Mutations in a minibinder against a PfkB family carbohydrate kinase

The surface covered by the binder combined a largely hydrophobic helix face, the neighbouring β-sheet and an exposed strand edge. It belonged to a PfkB family carbohydrate kinase from Bacilli, and the sequence used may represent a single domain.

Target sequence: MYTCTLNLAIDLFIETDSLKPFVVNRTKDDDIQANGKGVNVSLVLKMLGICNTALGFKAGFTGQYIEDFLKEKEISSDFIEVPGLTRINVFTQVNDAQEEFKLVNKGPVIPNESIHQFLKQIEQLKAGDFLCVSGSLPRGISQDILVEIARRCYNQKVSLVIDSSCQE

Starting binder, 64 residues: SPELVERLRELLDAEALDDLDDDLRNVIKAILFAMAGPDPDEYIAEYEEDGGRRRFIYVYVPKQ

Co-folded model of the target and the binder:
């Protein structure tokens, strides 16, 4: 069983009473989580007793944090390292205004060489294997990647689940 | 194996899935249905996530 998060993320949660422009704002609380839809899928599968290996692209110290987090949960991973920094998304709760701000960052650009390396990983899956692809696409990767993944799964008789915001 | 299929169907009914947000629960259900159903299948499920954006779950289970 394999999960794939093409655009990994760390989520930074911030709680503050007020948020004012042009001044230093001091927050009430903060928390960092290794999130991302495919990572959460891996965690739930582990809780259900289903062994799985997480695939995707990691970059910099934030990507390493996610890999280490999965290792602490005894979930295998085989991330491809790319230049840059795995994105940090920022979610801020402003208590006085009862407002929530969600800042979703773009993440690193995935080089073509890394895309080809990823597709070679998929080609090594065996008949009866299972692959779940979820989350958004990173920069450098077009939606054609989903067709390339599906074609390889069809050829190798790998079961496939894709969660996508795109209908094609 | 019939025992594995029955166990996966029991997990689909388990209250543990009720604590997940809707988006994650839908993906997990799609995975468990695909693993528990030995019959070949190919379908697309559509759902709306928070904020009104449309999401699609594509499922392919090959014939053995």
């Amino acid at each position: 069983m394999y999960t794939c998060t093409l655009n990994l993320a760390i989520d930074l949660f911030i709680e503050t009473d007020s948020l004012k422009p042009f001044v230093v704002n001091r927050t009430k609380d903060d928390d960092i989580q290794a999130n991302g839809k495919g990572v959460n899928v891996s965690l739930v599968l582990k809780m259900l007793g289903i062994c799985n290996t997480a695939l995707g692209f990691k970059a910099g110290f934030t990507g390493q944090y996610i890999e280490d987090f999965l290792k602490e949960k005894e979930i295998s991973s085989d991330f491809i390292e790319v230049p840059g920094l795995t994105r940090i998304n920022v979610f801020t709760q402003v208590n006085d205004a009862q407002e929530e701000f969600k800042l979703v960052n773009k993440g690193p650009v995935i080089p073509n060489e890394s895309i080809h390396q990823f597709l070679k990983q998929i080609e090594q899956l065996k008949a009866g294997d299972f692959l779940c692809v979820s989350g958004s696409l990173p920069r450098g990767i077009s939606q054609d990647i989903l067709v390339e993944i599906a074609r390889r799964c069809y050829n190798q008789k790998v079961s496939l689940v894709i969660d996508s915001s795109c209908q094609e | 194996s019939p025992e594995l299929v029955e166990r996966l169907r029991e997990l689909l009914d388990a209250e543990a899935l009720d604590d997940l947000d809707d988006d994650l629960r839908n993906v997990i259900k799609a995975i468990l249905f695909a693993m528990a159903g030995p019959d070949p299948d190919e379908y697309i499920a559509e759902y709306e996530e928070d904020g009104g954006r449309r999401r699609f779950i594509y499922v392919y289970v090959p014939k053995q």

In the starting model, the binder's third helix lay against target Val41, Val44 and Leu45 in the helix and Phe130, Cys132 and Val161 in the sheet. The binder's second strand paired with the backbone of target Leu160, Ile162 and Ser164. All structures, and all judgements of how a mutation affected binding, came from computation rather than measurement. Each variant was made from the best design so far and compared with it, and mutations always refer to the binder.

1. A16L+F56H+K63P was predicted to bind more tightly. Binder Leu16 reached target Leu48, where alanine had made no steady contact. His56 lost the phenylalanine's backbone hydrogen bond to target Ser164 and its packing against Cys166 and Gln167, while Pro63, like the lysine, only grazed target Lys157. The added hydrophobic contact may have outweighed the losses, though no mutation was tested alone. All three were carried forward.

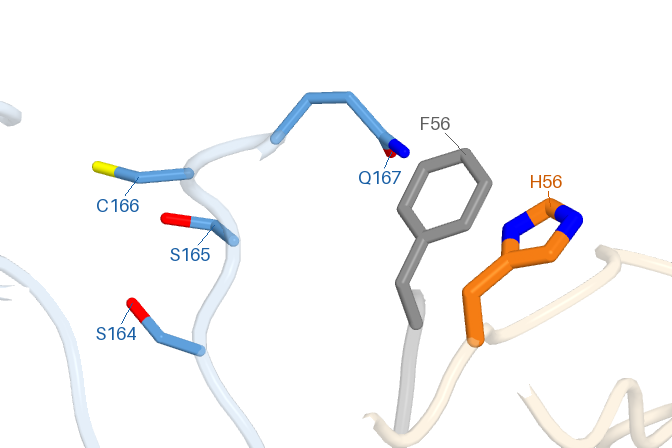
F56H beside target Ser164, Cys166 and Gln167, with the old side chain gray, the new one orange and target residues blue. Only one of the repeated predictions is pictured each time, with dashes for its possible hydrogen bonds; the text goes by what most predictions agree on, which may be fewer bonds.

2. For I31T+E42S+Y60F, the predicted effect was negative. Binder Ile31 had rested on target Phe130, Cys132 and Val161, whereas threonine met only Met1. Binder positions 42 and 58 lost their hydrogen bonds to target Tyr154, and position 60 stopped packing against it. A hydroxyl probably suited the hydrophobic sheet poorly, but its cost could not be separated from the rest.

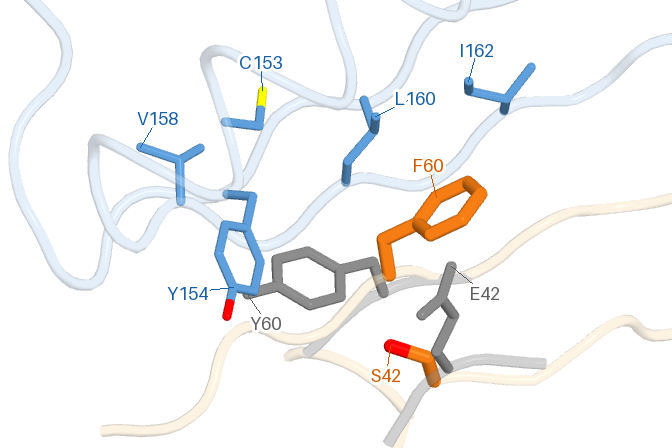
Y60F and E42S near target Tyr154, Leu160 and Ile162.

3. V27N+I28R+I57V was expected to be a far weaker binder. The complex could not be modelled reliably, so the new contacts were unknown. Binder Val27 and Ile57 had touched target Asp163, and Ile28 had sat among target Val41, Val44 and Leu45. Forcing a long, charged arginine into that nonpolar patch was a plausible cause.

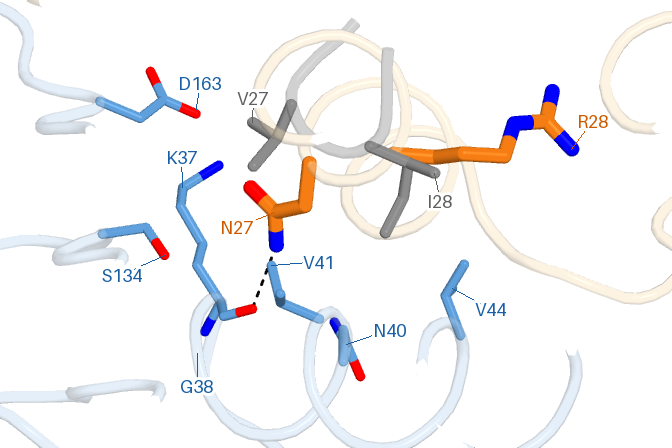
V27N and I28R with target Lys37, Val41, Val44 and Asp163.

4. Y58I was predicted to bind more weakly. This binder strand position kept its backbone pairing with target Ile162, but lost the hydrogen bond to Tyr154 and the packing against Leu160 and Ile162. Binder Glu42 also let go of target Tyr154, and binder Ile31 of target Phe130. Isoleucine, shorter and without a hydroxyl, apparently could not stand in for tyrosine here.

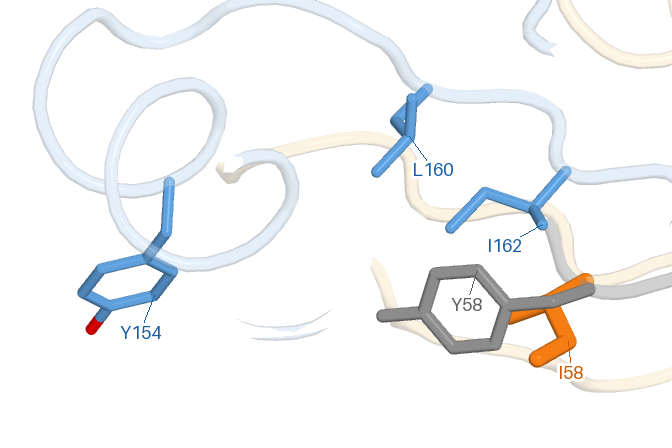
Y58I beside target Tyr154, Leu160 and Ile162.

5. E48Y+Y58E left predicted binding about the same and was not kept. Binder Glu58 retained only the backbone bond to target Ile162, and Tyr48 brushed target Asp163. New contacts from binder Ile31 to target Leu45 and from binder Arg55 to target Ser165 may have offset losses much like those in variant 4.

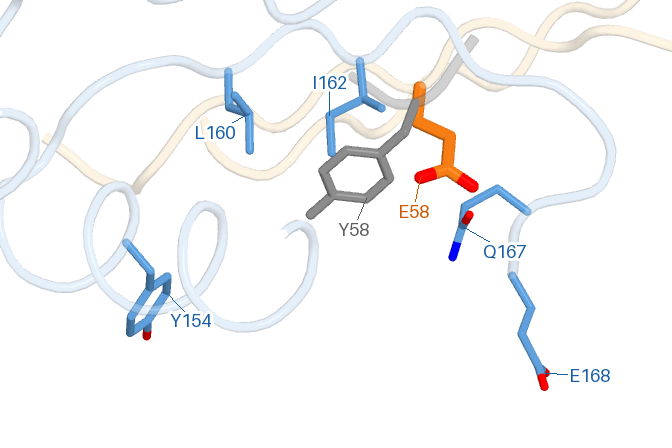
Y58E with target Tyr154, Leu160, Ile162 and Glu168.

6. Y58I+V61Q had a negative predicted effect. Binder Ile58 again held only the backbone pairing, and position 61 stayed at the fringe of target Ser159. Binder Tyr60 shifted from target Tyr154 to Ile162, and binder Pro63 met Tyr154, but this rearrangement apparently did not compensate.

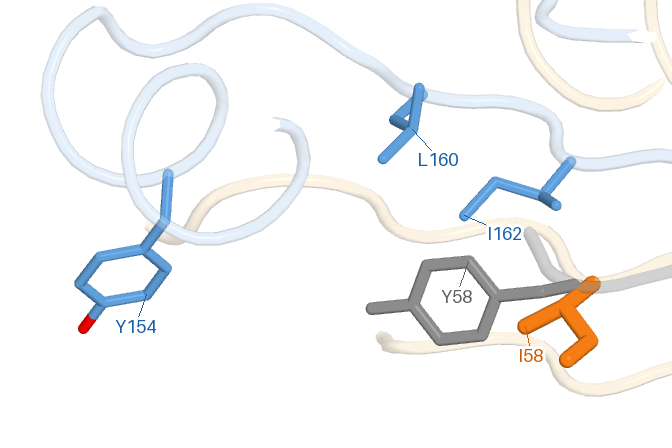
Y58I near target Tyr154, Leu160 and Ile162.

7. With L20A, the design was expected to be a weaker binder. Leu20, in a binder loop, had covered target Val44, which alanine was too short to reach. Binder Ile28 also lost target Leu45, suggesting that the leucine both buried hydrophobic surface and helped seat the third helix.

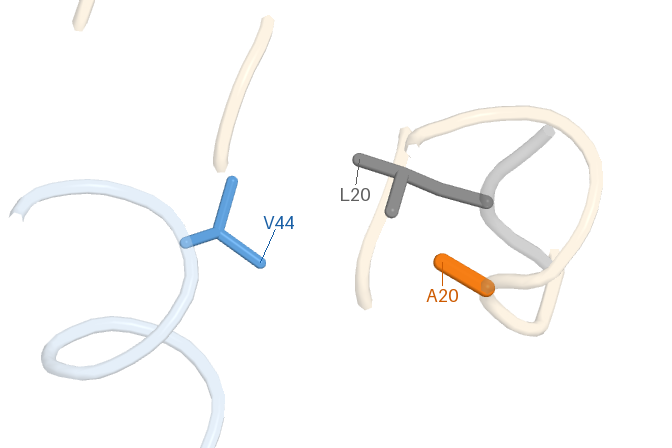
L20A beside target Val44.

8. L32F+Y60W was predicted to bind more weakly. Both larger side chains gained contacts, binder Phe32 with target Leu48 and Ile50, and Trp60 with target Cys153 and Val158. However, binder Leu11, Leu24 and Ile28 lost their respective contacts with target Leu48, Val44 and Leu45. The extra bulk may have eased the binder away from the target helix.

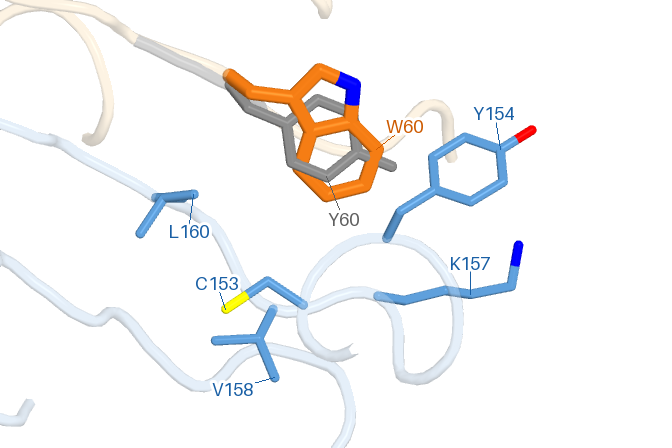
Y60W among target Cys153, Tyr154, Val158 and Leu160.

9. The predicted effect of I31V+Y60F was strongly positive. Binder Val31 kept target Cys132 and Val161 and exchanged Phe130 for Met1. Phe60 held its backbone bond to target Leu160 while its ring left Tyr154 for Ile162. Binder Pro62 and Pro63 settled against target Tyr154, which lost its hydrogen bonds to binder Glu42 and Tyr58, and binder His56 gained a backbone bond to target Ser164. Variant 2 had also contained Y60F, so the contrast pointed to valine over threonine, to retaining Glu42, or to both. The two mutations were carried forward.

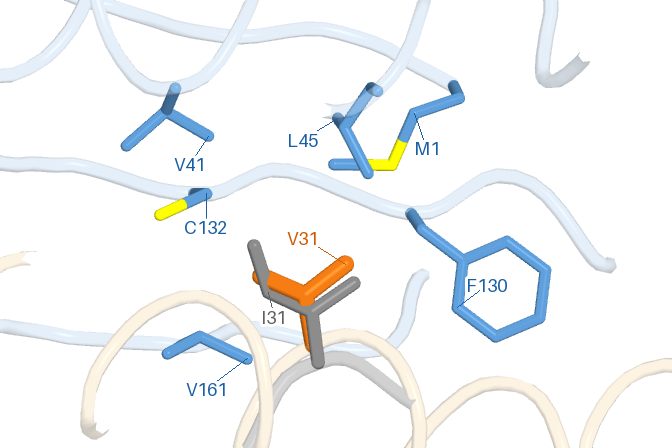
I31V among target Met1, Phe130, Cys132 and Val161.

10. L16I+V27T+I28V+Y58E was expected to be a much weaker binder. Binder Ile16 kept target Met47 and Leu48, and Thr27 added hydrogen bonds to target Lys37 and Asp163. The smaller Val28 gave up target Val41 and Leu45, retaining Val44. Glu58 preserved its strand pairing, but binder His56 lost a bond to target Ser164. The new polar bonds were evidently insufficient, though no single mutation could be blamed.

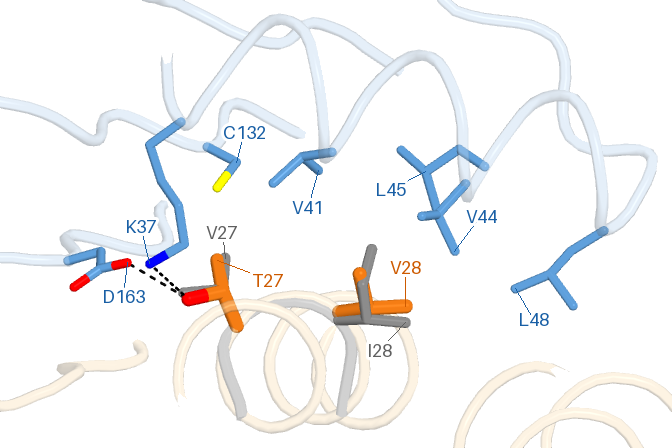
V27T and I28V with target Lys37, Val41, Val44, Leu45 and Asp163.

11. L16I+V31L had a large negative predicted effect. Binder Ile16 touched the same residues as before, Leu31 added target Leu45, and binder Pro62 lost target Tyr154. These contacts did not explain so large a drop. Side-chain shape may have mattered, since position 16 gained β-branching and position 31 lost it.

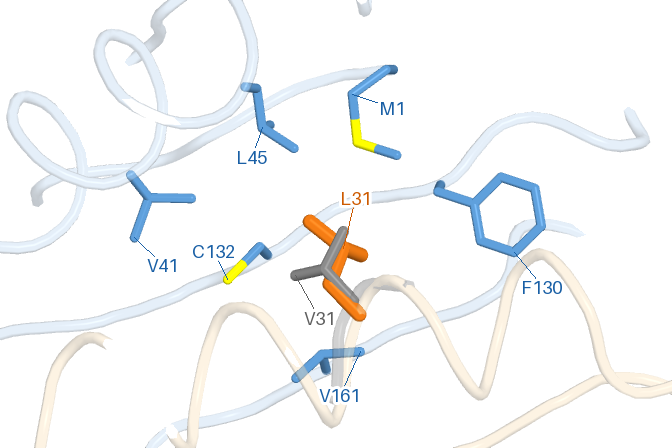
V31L among target Met1, Leu45, Cys132 and Val161.

12. I28V+A34V+H56F+P63K was predicted to bind more weakly. Binder Val28 again reached only target Val44, Val34 met target Val161 in place of Phe130, and Phe56 lay against target Ser165 and Cys166. With lysine at 63, neither that position nor binder Pro62 packed against target Tyr154. Thinner packing there and on the target helix may have outweighed the gains.

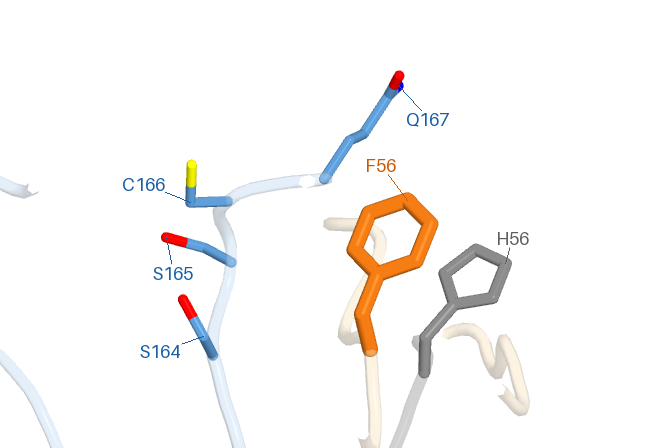
H56F beside target Ser164, Ser165, Cys166 and Gln167.

13. For Y58E alone, the predicted effect was strongly negative. The backbone bond to target Ile162 survived, but binder His56 lost a bond to target Ser164 and binder Pro62 slipped off target Tyr154. In this background, glutamate seemed to unsettle the pairing on both sides of it. Given variant 5, its cost probably depended on the surrounding sequence.

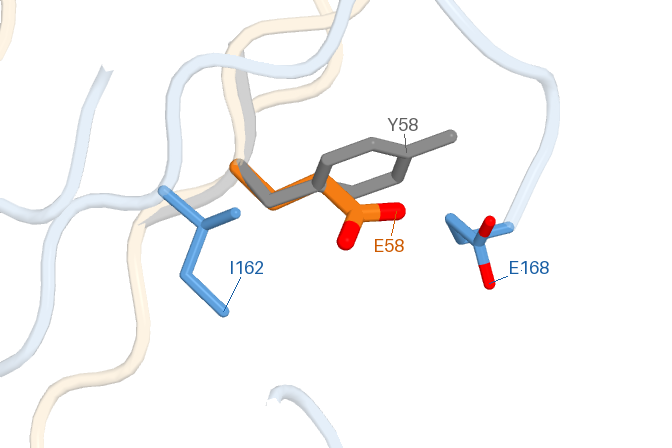
Y58E with target Ile162 and Glu168.

14. R55Q was expected to be a stronger binder. Arg55, on the binder's second strand, had formed a salt bridge with target Asp163 while lying near the positive charge of target Lys37. Neutral glutamine hydrogen-bonded to Asp163, and Lys37 gained a salt bridge with binder Asp23. Binder Arg54 also paired with the backbone of target Cys166, although His56 lost a bond to target Ser164. Relief of charge repulsion was a likely explanation, and the mutation was kept.

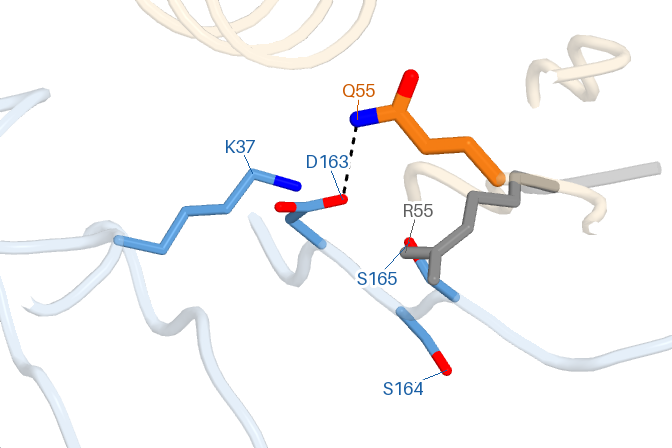
R55Q near target Lys37, Asp163, Ser164 and Ser165.

15. L8M was essentially neutral for predicted binding. Methionine in the binder's first helix reached target Ile50, where leucine had had no steady partner. That peripheral contact seemed to add little by itself, and the best design so far stayed unchanged.

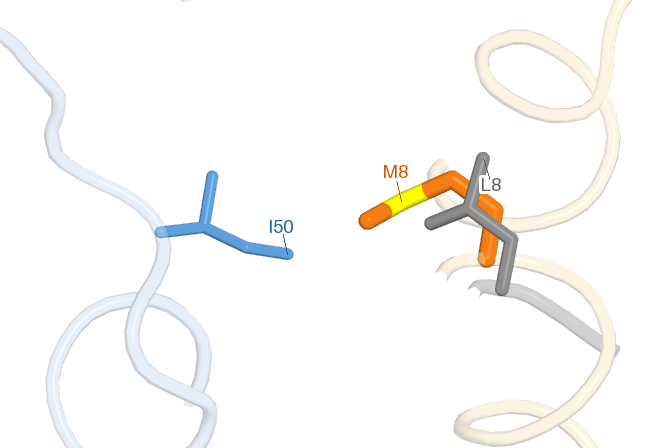
L8M beside target Ile50.

16. L8M+I28V+E49H+Y58E was predicted to bind more tightly. Binder Met8 and Leu11 took over target Ile50 from binder Met35, and Leu16 gained target Met47. Val28 touched only target Val44, His49 made no steady contact, and Glu58 kept just its backbone bond to target Ile162. The contacts did not readily explain the gain, as L8M alone had been neutral and Y58E costly in variant 13. Removing binder Glu49 might have balanced the new negative charge, but this was not isolated. All four mutations were kept.

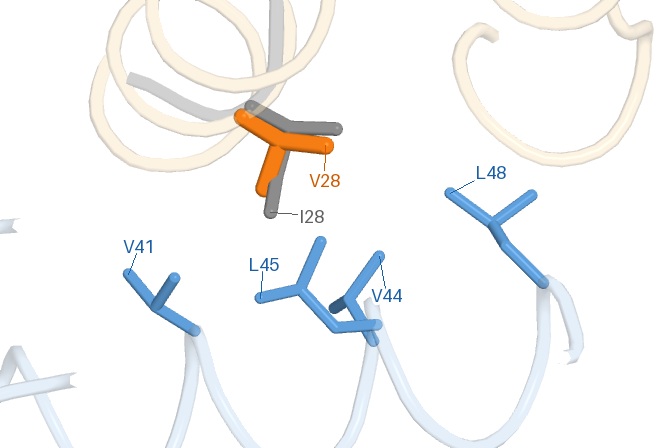
I28V with target Val41, Val44, Leu45 and Leu48.

Variant 16 was the best design overall and was predicted to bind far more tightly than the start, with a confidently modelled interface. It carried L8M+A16L+I28V+I31V+E49H+R55Q+F56H+Y58E+Y60F+K63P.

Final binder: SPELVERMRELLDAELLDDLDDDLRNVVKAVLFAMAGPDPDEYIAEYEHDGGRRQHIEVFVPPQ

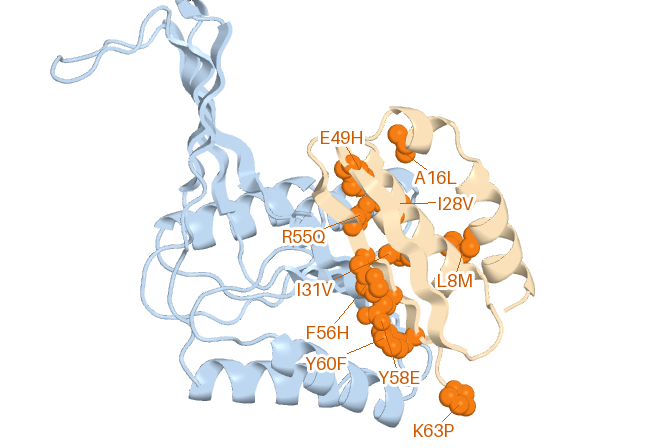
The final complex, with the target pale blue, the binder pale orange and side chains that differ from the start as orange spheres.

Against this target, the predictions favored aliphatic side chains over the helix face: binder Leu11 and Leu16 on target Leu48, and Leu20, Leu24 and an isoleucine or, in some combinations, valine at 28 around target Val44. Over the sheet, they favored a small hydrophobic valine at binder position 31, facing target Cys132 and Val161, together with phenylalanine at 60.

Along the strand edge, the favored design paired binder positions 52, 54, 56, 58 and 60 with the target backbone and placed Pro62 and Pro63 against target Tyr154. Near target Lys37 and Asp163, a neutral hydrogen-bonding side chain at binder position 55 was preferred to arginine.

The predictions argued against shortening binder Leu20 or placing isoleucine at 58, and against combinations containing arginine at 28, threonine or leucine at 31, or larger aromatics at 32 and 60. Glutamate at 58 was tolerated only alongside certain other mutations, and extra contacts did not by themselves ensure tighter predicted binding.